Student: The target is a RidA family protein from Chloroflexota: MFEQTRIPVRSALAETFPYSRAVRIGSIITVSGTGAYSPDGQIVGPHDPYQQAVRIYQIIDDALRHFGVTRDDVAHVGIHLTHIAHWEAVGRAHKEYFFSEPPSVTLTQVSGLLYPEMLVLIDAMAVIA

The starting binder is a nanobody, numbered sequentially rather than by an antibody scheme: DVQLVESGGGLVQAGGSLGLSCAASGTISSDLSVGWYRQAPGKQREMVATSSASGFPFYADSAKGRFTISRDNAKNTVYLQMNSLKPEDTAVYYCNYFENTGEGSTLQYWGQGTQVTVSS

Computed backbone of the complex, before any changes:
Amino acid sequence: MFEQTRIPVRSALAETFPYSRAVRIGSIITVSGTGAYSPDGQIVGPHDPYQQAVRIYQIIDDALRHFGVTRDDVAHVGIHLTHIAHWEAVGRAHKEYFFSEPPSVTLTQVSGLLYPEMLVLIDAMAVIA
Amino acid sequence: DVQLVESGGGLVQAGGSLGLSCAASGTISSDLSVGWYRQAPGKQREMVATSSASGFPFYADSAKGRFTISRDNAKNTVYLQMNSLKPEDTAVYYCNYFENTGEGSTLQYWGQGTQVTVSS
Repeated sequence: MFEQTRIPVRSALAETFPYSRAVRIGSIITVSGTGAYSPDGQIVGPHDPYQQAVRIYQIIDDALRHFGVTRDDVAHVGIHLTHIAHWEAVGRAHKEYFFSEPPSVTLTQVSGLLYPEMLVLIDAMAVIA
Repeated sequence: DVQLVESGGGLVQAGGSLGLSCAASGTISSDLSVGWYRQAPGKQREMVATSSASGFPFYADSAKGRFTISRDNAKNTVYLQMNSLKPEDTAVYYCNYFENTGEGSTLQYWGQGTQVTVSS
């Protein structure tokens, strides 16, 4: 039997397209693809992929804390860019966040994300030891 | 029932410094993020800095390198140290506590604001 807990999302988007901020099933925690949202729901740094990645990791970090885990427990991140040339800027934010125990990584270019200003989307998976 | 009260605003010459503080009264979750926003007359409110519950900061371009956000959870107090102030920093500064969710906050608490005026 696997323990299950969820961080809910109560936004208008989640009413139309239901999802959880993050889910724990047993030892596995998954964090939904995360954009660089301000608290007011706008995308921060609309021309700055580095700022977007920093903001995204700030949001992911809080989701991890909810389950009592840290960045060092992250096993995998998926990084999705609208322009592959942004990889170095996002890589700087990534290196700053995962300064000690880096996760495995998939980094891709996609044809689009939910909003034109959204340059970066990052998902994550952590494992409770 | 939560109330946020900002203090530390005032008039300062360009190039000067101010330290803002924001005290929370009542029961407030330590899992909330904190932030400072500002609004100049006739402009939209803009984010200046935020800090996650674990102390992970984010700064707007206009603030980076000049402003520092910090928090003291034992005192339920948030700070904004502002250095190298410019006339364009003139605004009412608001603190808030908010859920750090991924699509905008569903829970936010706001202060009444403190005026910062930077003279040339």

How does it sit?

Tutor: Its CDR2 lies against a target helix, with Phe56 on target Tyr57 and Gln58, and Phe58 on Val54 and Arg55. CDR1's Asp31 forms a salt bridge with target Arg65, while CDR3 reaches target loops around Ser11, Tyr19 and Pro39. All structures and outcomes here are computed, with nothing measured experimentally.

Student: The first trial is Ser30→Gly in CDR1, where the serine grazes target Arg65. What happens?

Tutor: It is predicted to be neutral. Glycine keeps no steady contact, so that light touch probably matters little.

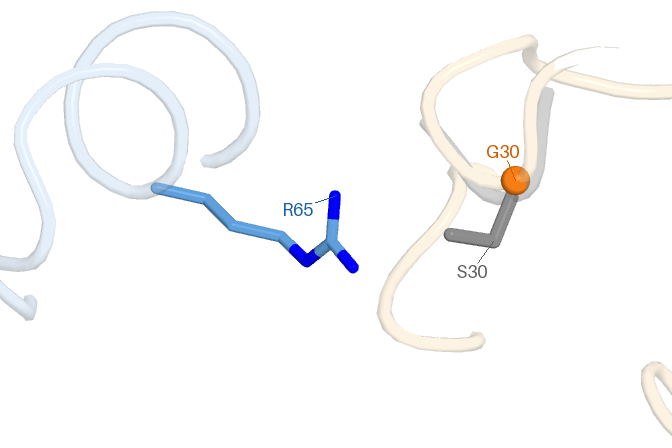
Ser30→Gly near target Arg65, with the old side chain gray, the new one orange and target residues blue. Throughout, dashed lines are the polar contacts of just the one model drawn; some don't hold up in repeat predictions, and the text doesn't count them.

Student: And Ser30→Arg, at the same spot?

Tutor: Predicted binding is about the same. Arginine also just brushes target Arg65, perhaps too lightly for the like charges to matter.

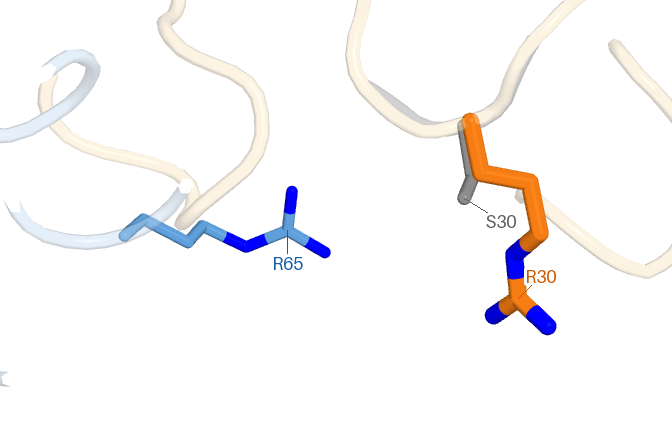
Ser30→Arg near target Arg65.

Student: In CDR2, Ala53 rests against target Arg65. What about Ala53→Asn?

Tutor: It underperforms in silico. No reliable binding pose emerges, so the cause is uncertain; a small polar amide may be a poor partner for arginine's hydrocarbon stem.

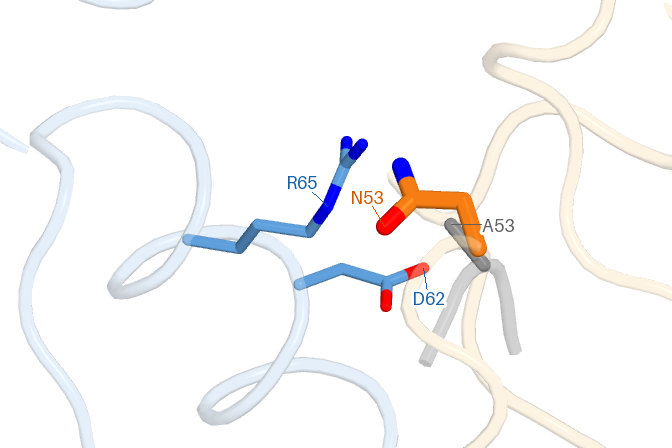
Ala53→Asn beside target Asp62 and Arg65.

Student: Next come Gly102→Arg and Glu103→Asp in CDR3. The glycine skims target Arg21, Gly35, Tyr37 and Ile59; the glutamate hydrogen-bonds to target Ser11 and Tyr19 and lies against Leu13 and Tyr37.

Tutor: The pair is predicted to be strongly deleterious and cannot be placed confidently. Arginine may crowd the site, or the shorter aspartate may miss its partners; this trial cannot separate them.

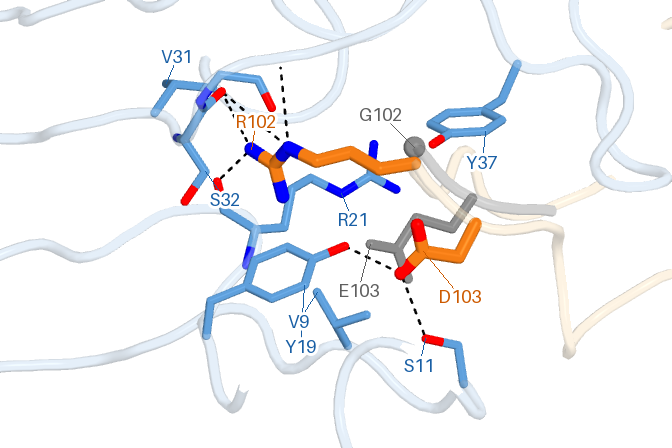
Gly102→Arg and Glu103→Asp, with target residues including Ser11, Tyr19, Arg21 and Tyr37.

Student: What if Glu103→Tyr alone replaces that hydrogen-bonding glutamate?

Tutor: The design is predicted to bind far worse, again without a dependable pose. A bulky ring presumably cannot reproduce the carboxylate's bonds to target Ser11 and Tyr19.

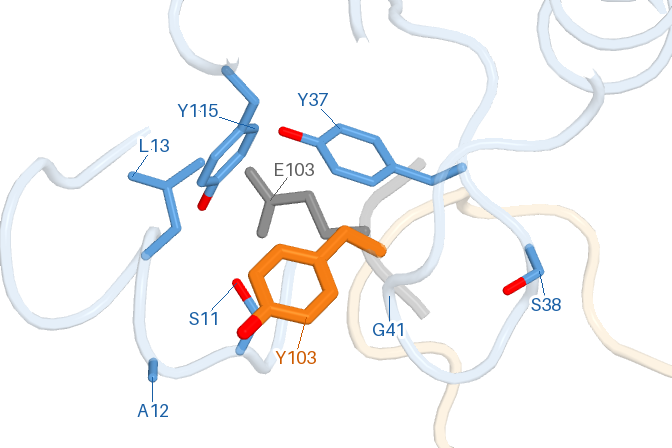
Glu103→Tyr near target Ser11, Leu13 and Tyr37.

Student: How about Ala53→Phe with Phe98→Tyr? The alanine meets target Arg65, and the CDR3 phenylalanine leans on target Pro39.

Tutor: Together they outperform the start in silico and become the incumbent, the best design so far. Phe53 covers target Asp62, Arg65 and His66, with a backbone hydrogen bond to Asp62. Tyr98 stays on Pro39, and binder Tyr37 gains contact with target Asp40. Broader helix coverage may explain the gain, though neither substitution is isolated.

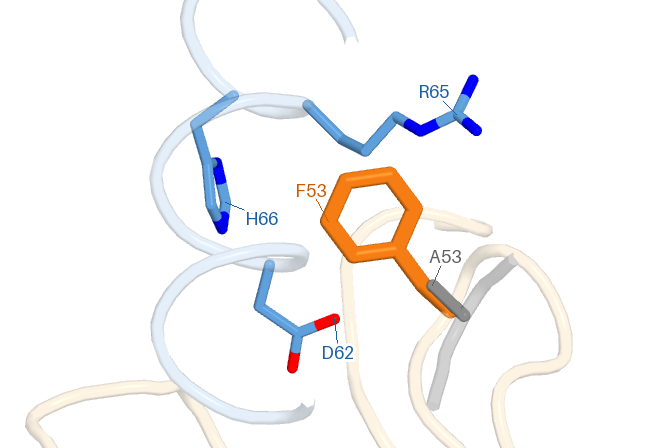
Ala53→Phe beside target Asp62, Arg65 and His66.

Student: Now Glu99→Asp and Thr106→Glu, both in CDR3. Neither old residue holds a steady target contact in the incumbent.

Tutor: The combination is predicted to be neutral, so the incumbent stays. Asp99 makes no lasting contact either. Glu106 lies against target Arg10 but also near Glu15, so attraction and repulsion may cancel.

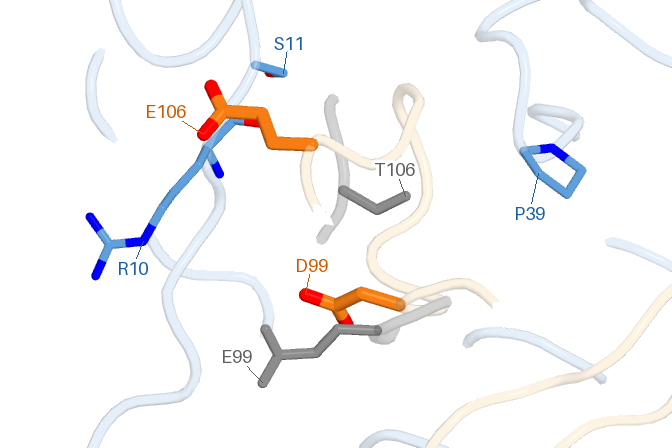
Glu99→Asp and Thr106→Glu, with target Arg10, Ser11 and Pro39.

Student: Binder Gly104 lightly touches the target loop from Ser38 to Gly41. What does Gly104→Leu do?

Tutor: It ties with the incumbent in silico. Leucine fits against target Asp40, but a charged residue probably offers little reward for a greasy side chain.

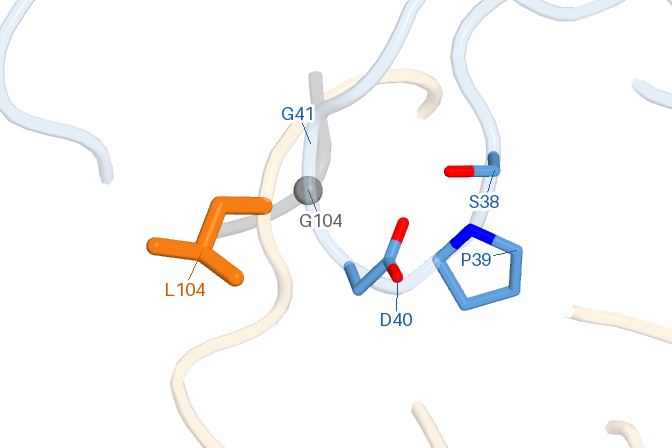
Gly104→Leu along target Ser38, Pro39, Asp40 and Gly41.

Student: And Tyr98→Gly, removing the ring that sits on target Pro39?

Tutor: Predicted binding hardly changes, and Tyr98 is retained. The Pro39 contact disappears, as does binder Phe56's contact with target Tyr57, while binder Thr106 gains a backbone hydrogen bond to target Arg10. The ring appears dispensable, perhaps because the loop compensates.

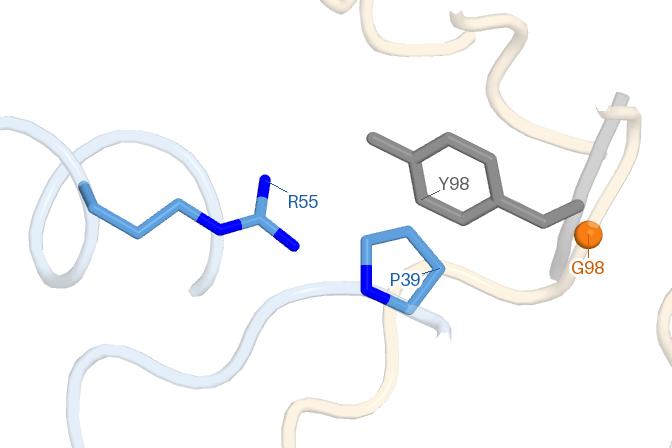
Tyr98→Gly near target Pro39 and Arg55.

Student: Then Ser52→Thr with Thr101→Val. The CDR2 serine grazes target Gln58 and Asp62, and the CDR3 threonine has a backbone hydrogen bond with target Arg21.

Tutor: This pair underperforms badly in silico, leaving no trustworthy pose. An added methyl at 52 might crowd the helix, or losing the hydroxyl at 101 might unsettle the loop. Either could be responsible.

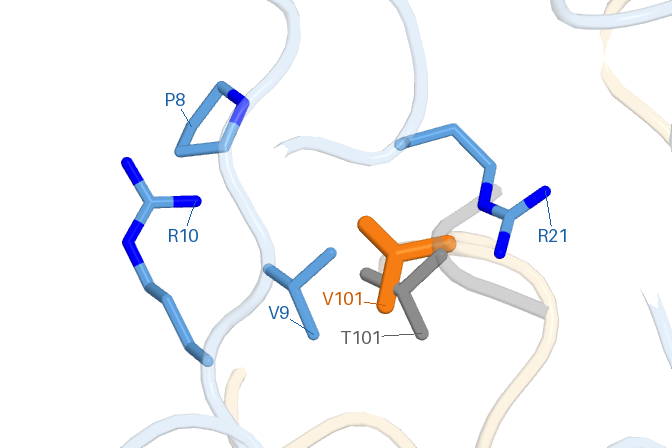
Thr101→Val near target Val9, Arg10 and Arg21.

Student: In the incumbent, CDR3's Asn100 only brushes target Ile59 and Asp62. What about Asn100→Asp?

Tutor: It is predicted to be strongly beneficial and becomes the incumbent. Asp100 forms a salt bridge with target Arg55 and a backbone hydrogen bond with Arg21, which binder Thr101 gives up. Binder Ser105 settles onto target Pro39, while framework Tyr37 and Met47 lose their contacts with target Pro39 and Val44. Adding negative charge between two arginines, with almost no change in size, likely outweighs those losses.

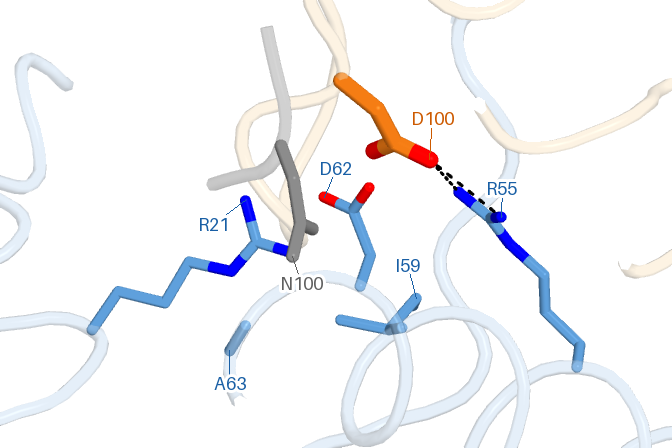
Asn100→Asp among target Arg21, Arg55, Ile59 and Asp62.

Student: Next, Tyr98→Val with Gly102→Gln. The tyrosine contacts target Pro39, and the glycine lies lightly against target Arg21, Gly35, Tyr37 and Ile59.

Tutor: Predicted binding is far worse, and the pose is unreliable. Since position 98 tolerates glycine in an earlier background, suspicion falls on the glutamine, although valine could cause its own trouble.

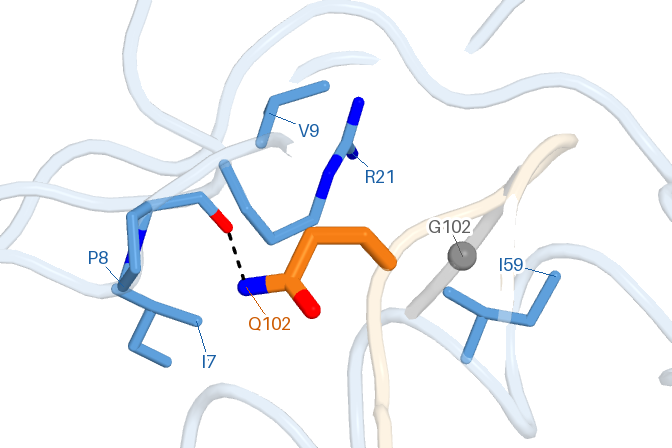
Gly102→Gln near target Val9, Arg21 and Ile59.

Student: What of Ser33→Gly in CDR1? That serine now has no steady target contact.

Tutor: It is predicted to be deleterious. Glycine makes no steady contact either, but binder Asp100 now lies near the like-charged target Asp62. The serine may help hold neighboring loops in place, though the contacts do not settle this.

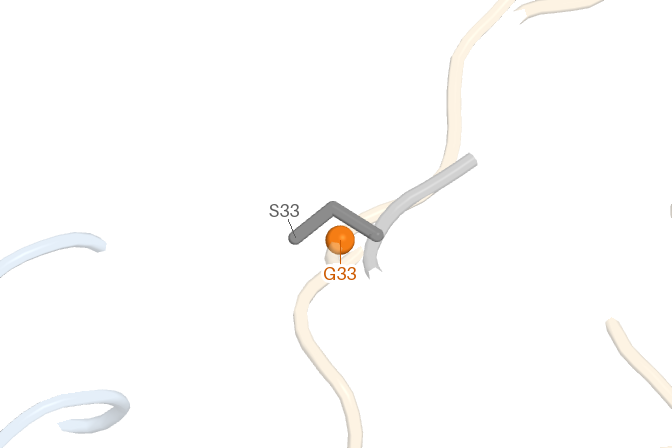
Ser33→Gly, with no target residue close enough to draw.

Student: Consider Phe53→Leu with Gly102→Phe. The ring at 53 covers target Asp62, Arg65 and His66, and the glycine still skims target Arg21 and its surroundings.

Tutor: The design falls far below the incumbent in silico. Leu53 scarcely reaches Asp62 and Arg65, while Phe102 presses against target Val9, Tyr19, Arg21, Gly33 and Thr34. Lost helix coverage, a crowded CDR3 or both could explain it; new contacts need not be favorable ones.

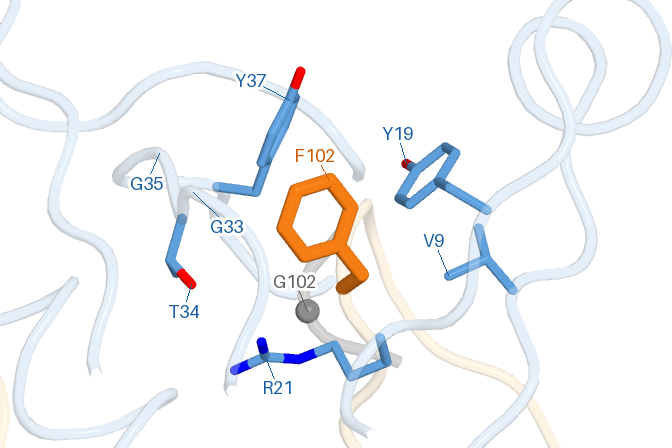
Gly102→Phe among target Val9, Tyr19, Arg21, Gly33 and Thr34.

Student: CDR2's Phe58 nestles against target Val44, Gln51, Val54 and Arg55. How does Phe58→Trp fare?

Tutor: It is predicted to bind worse. Tryptophan keeps those neighbors and adds a hydrogen bond to the backbone of target Gln51, so the contacts do not explain the drop. The larger ring may simply fit less comfortably.

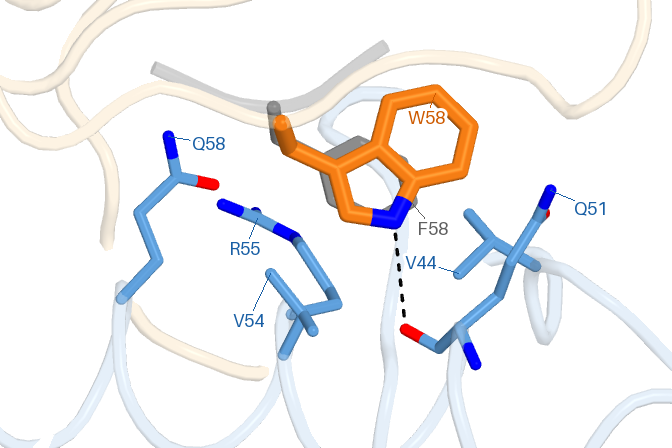
Phe58→Trp against target Val44, Gln51, Val54 and Arg55.

Student: And Phe53→Tyr, adding a hydroxyl to the ring over target Asp62, Arg65 and His66?

Tutor: That outperforms the incumbent in silico and replaces it. Tyr53's packing narrows to Arg65, binder Asp31 regains its salt bridge with that arginine, and binder Ser54 loses contact with it. Tyrosine may hold Arg65 in a better position for the charge pairing.

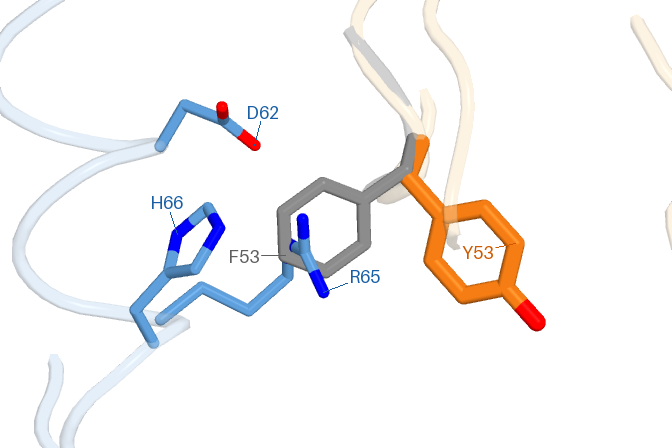
Phe53→Tyr beside target Asp62, Arg65 and His66.

Student: Which design is best overall?

Tutor: The one carrying Ala53→Tyr, Phe98→Tyr and Asn100→Asp, predicted to bind far better than the start, with a confidently modelled interface: DVQLVESGGGLVQAGGSLGLSCAASGTISSDLSVGWYRQAPGKQREMVATSSYSGFPFYADSAKGRFTISRDNAKNTVYLQMNSLKPEDTAVYYCNYYEDTGEGSTLQYWGQGTQVTVSS

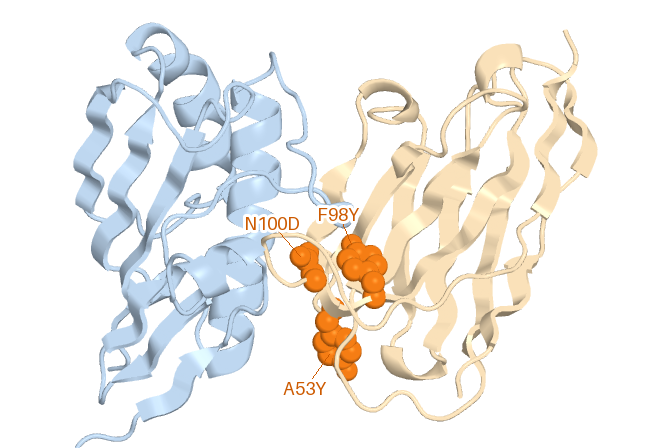
The final complex, with the target pale blue, the binder pale orange and side chains that differ from the start as orange spheres.

Student: So what does this target want from a binder?

Tutor: The predictions favor acidic side chains at specific places: binder Asp100 for target Arg55, Glu103 for target Ser11 and Tyr19, and Asp31, never varied here, for target Arg65. Along the helix they favor aromatics, with tyrosine at binder 53 against Arg65 and phenylalanine at 58 against Val54 and Arg55. Binder Phe56, also unvaried, remains on target Tyr57 and Gln58.

Binder positions 30, 98 and 104 look tolerant of the substitutions tried singly. The predictions argue against Asn53, Trp58, Tyr103 and Gly33 in the binder, and suggest caution with Thr52 plus Val101. They also favor keeping binder Gly102: every design with a larger residue there fares far worse, though always alongside a second substitution.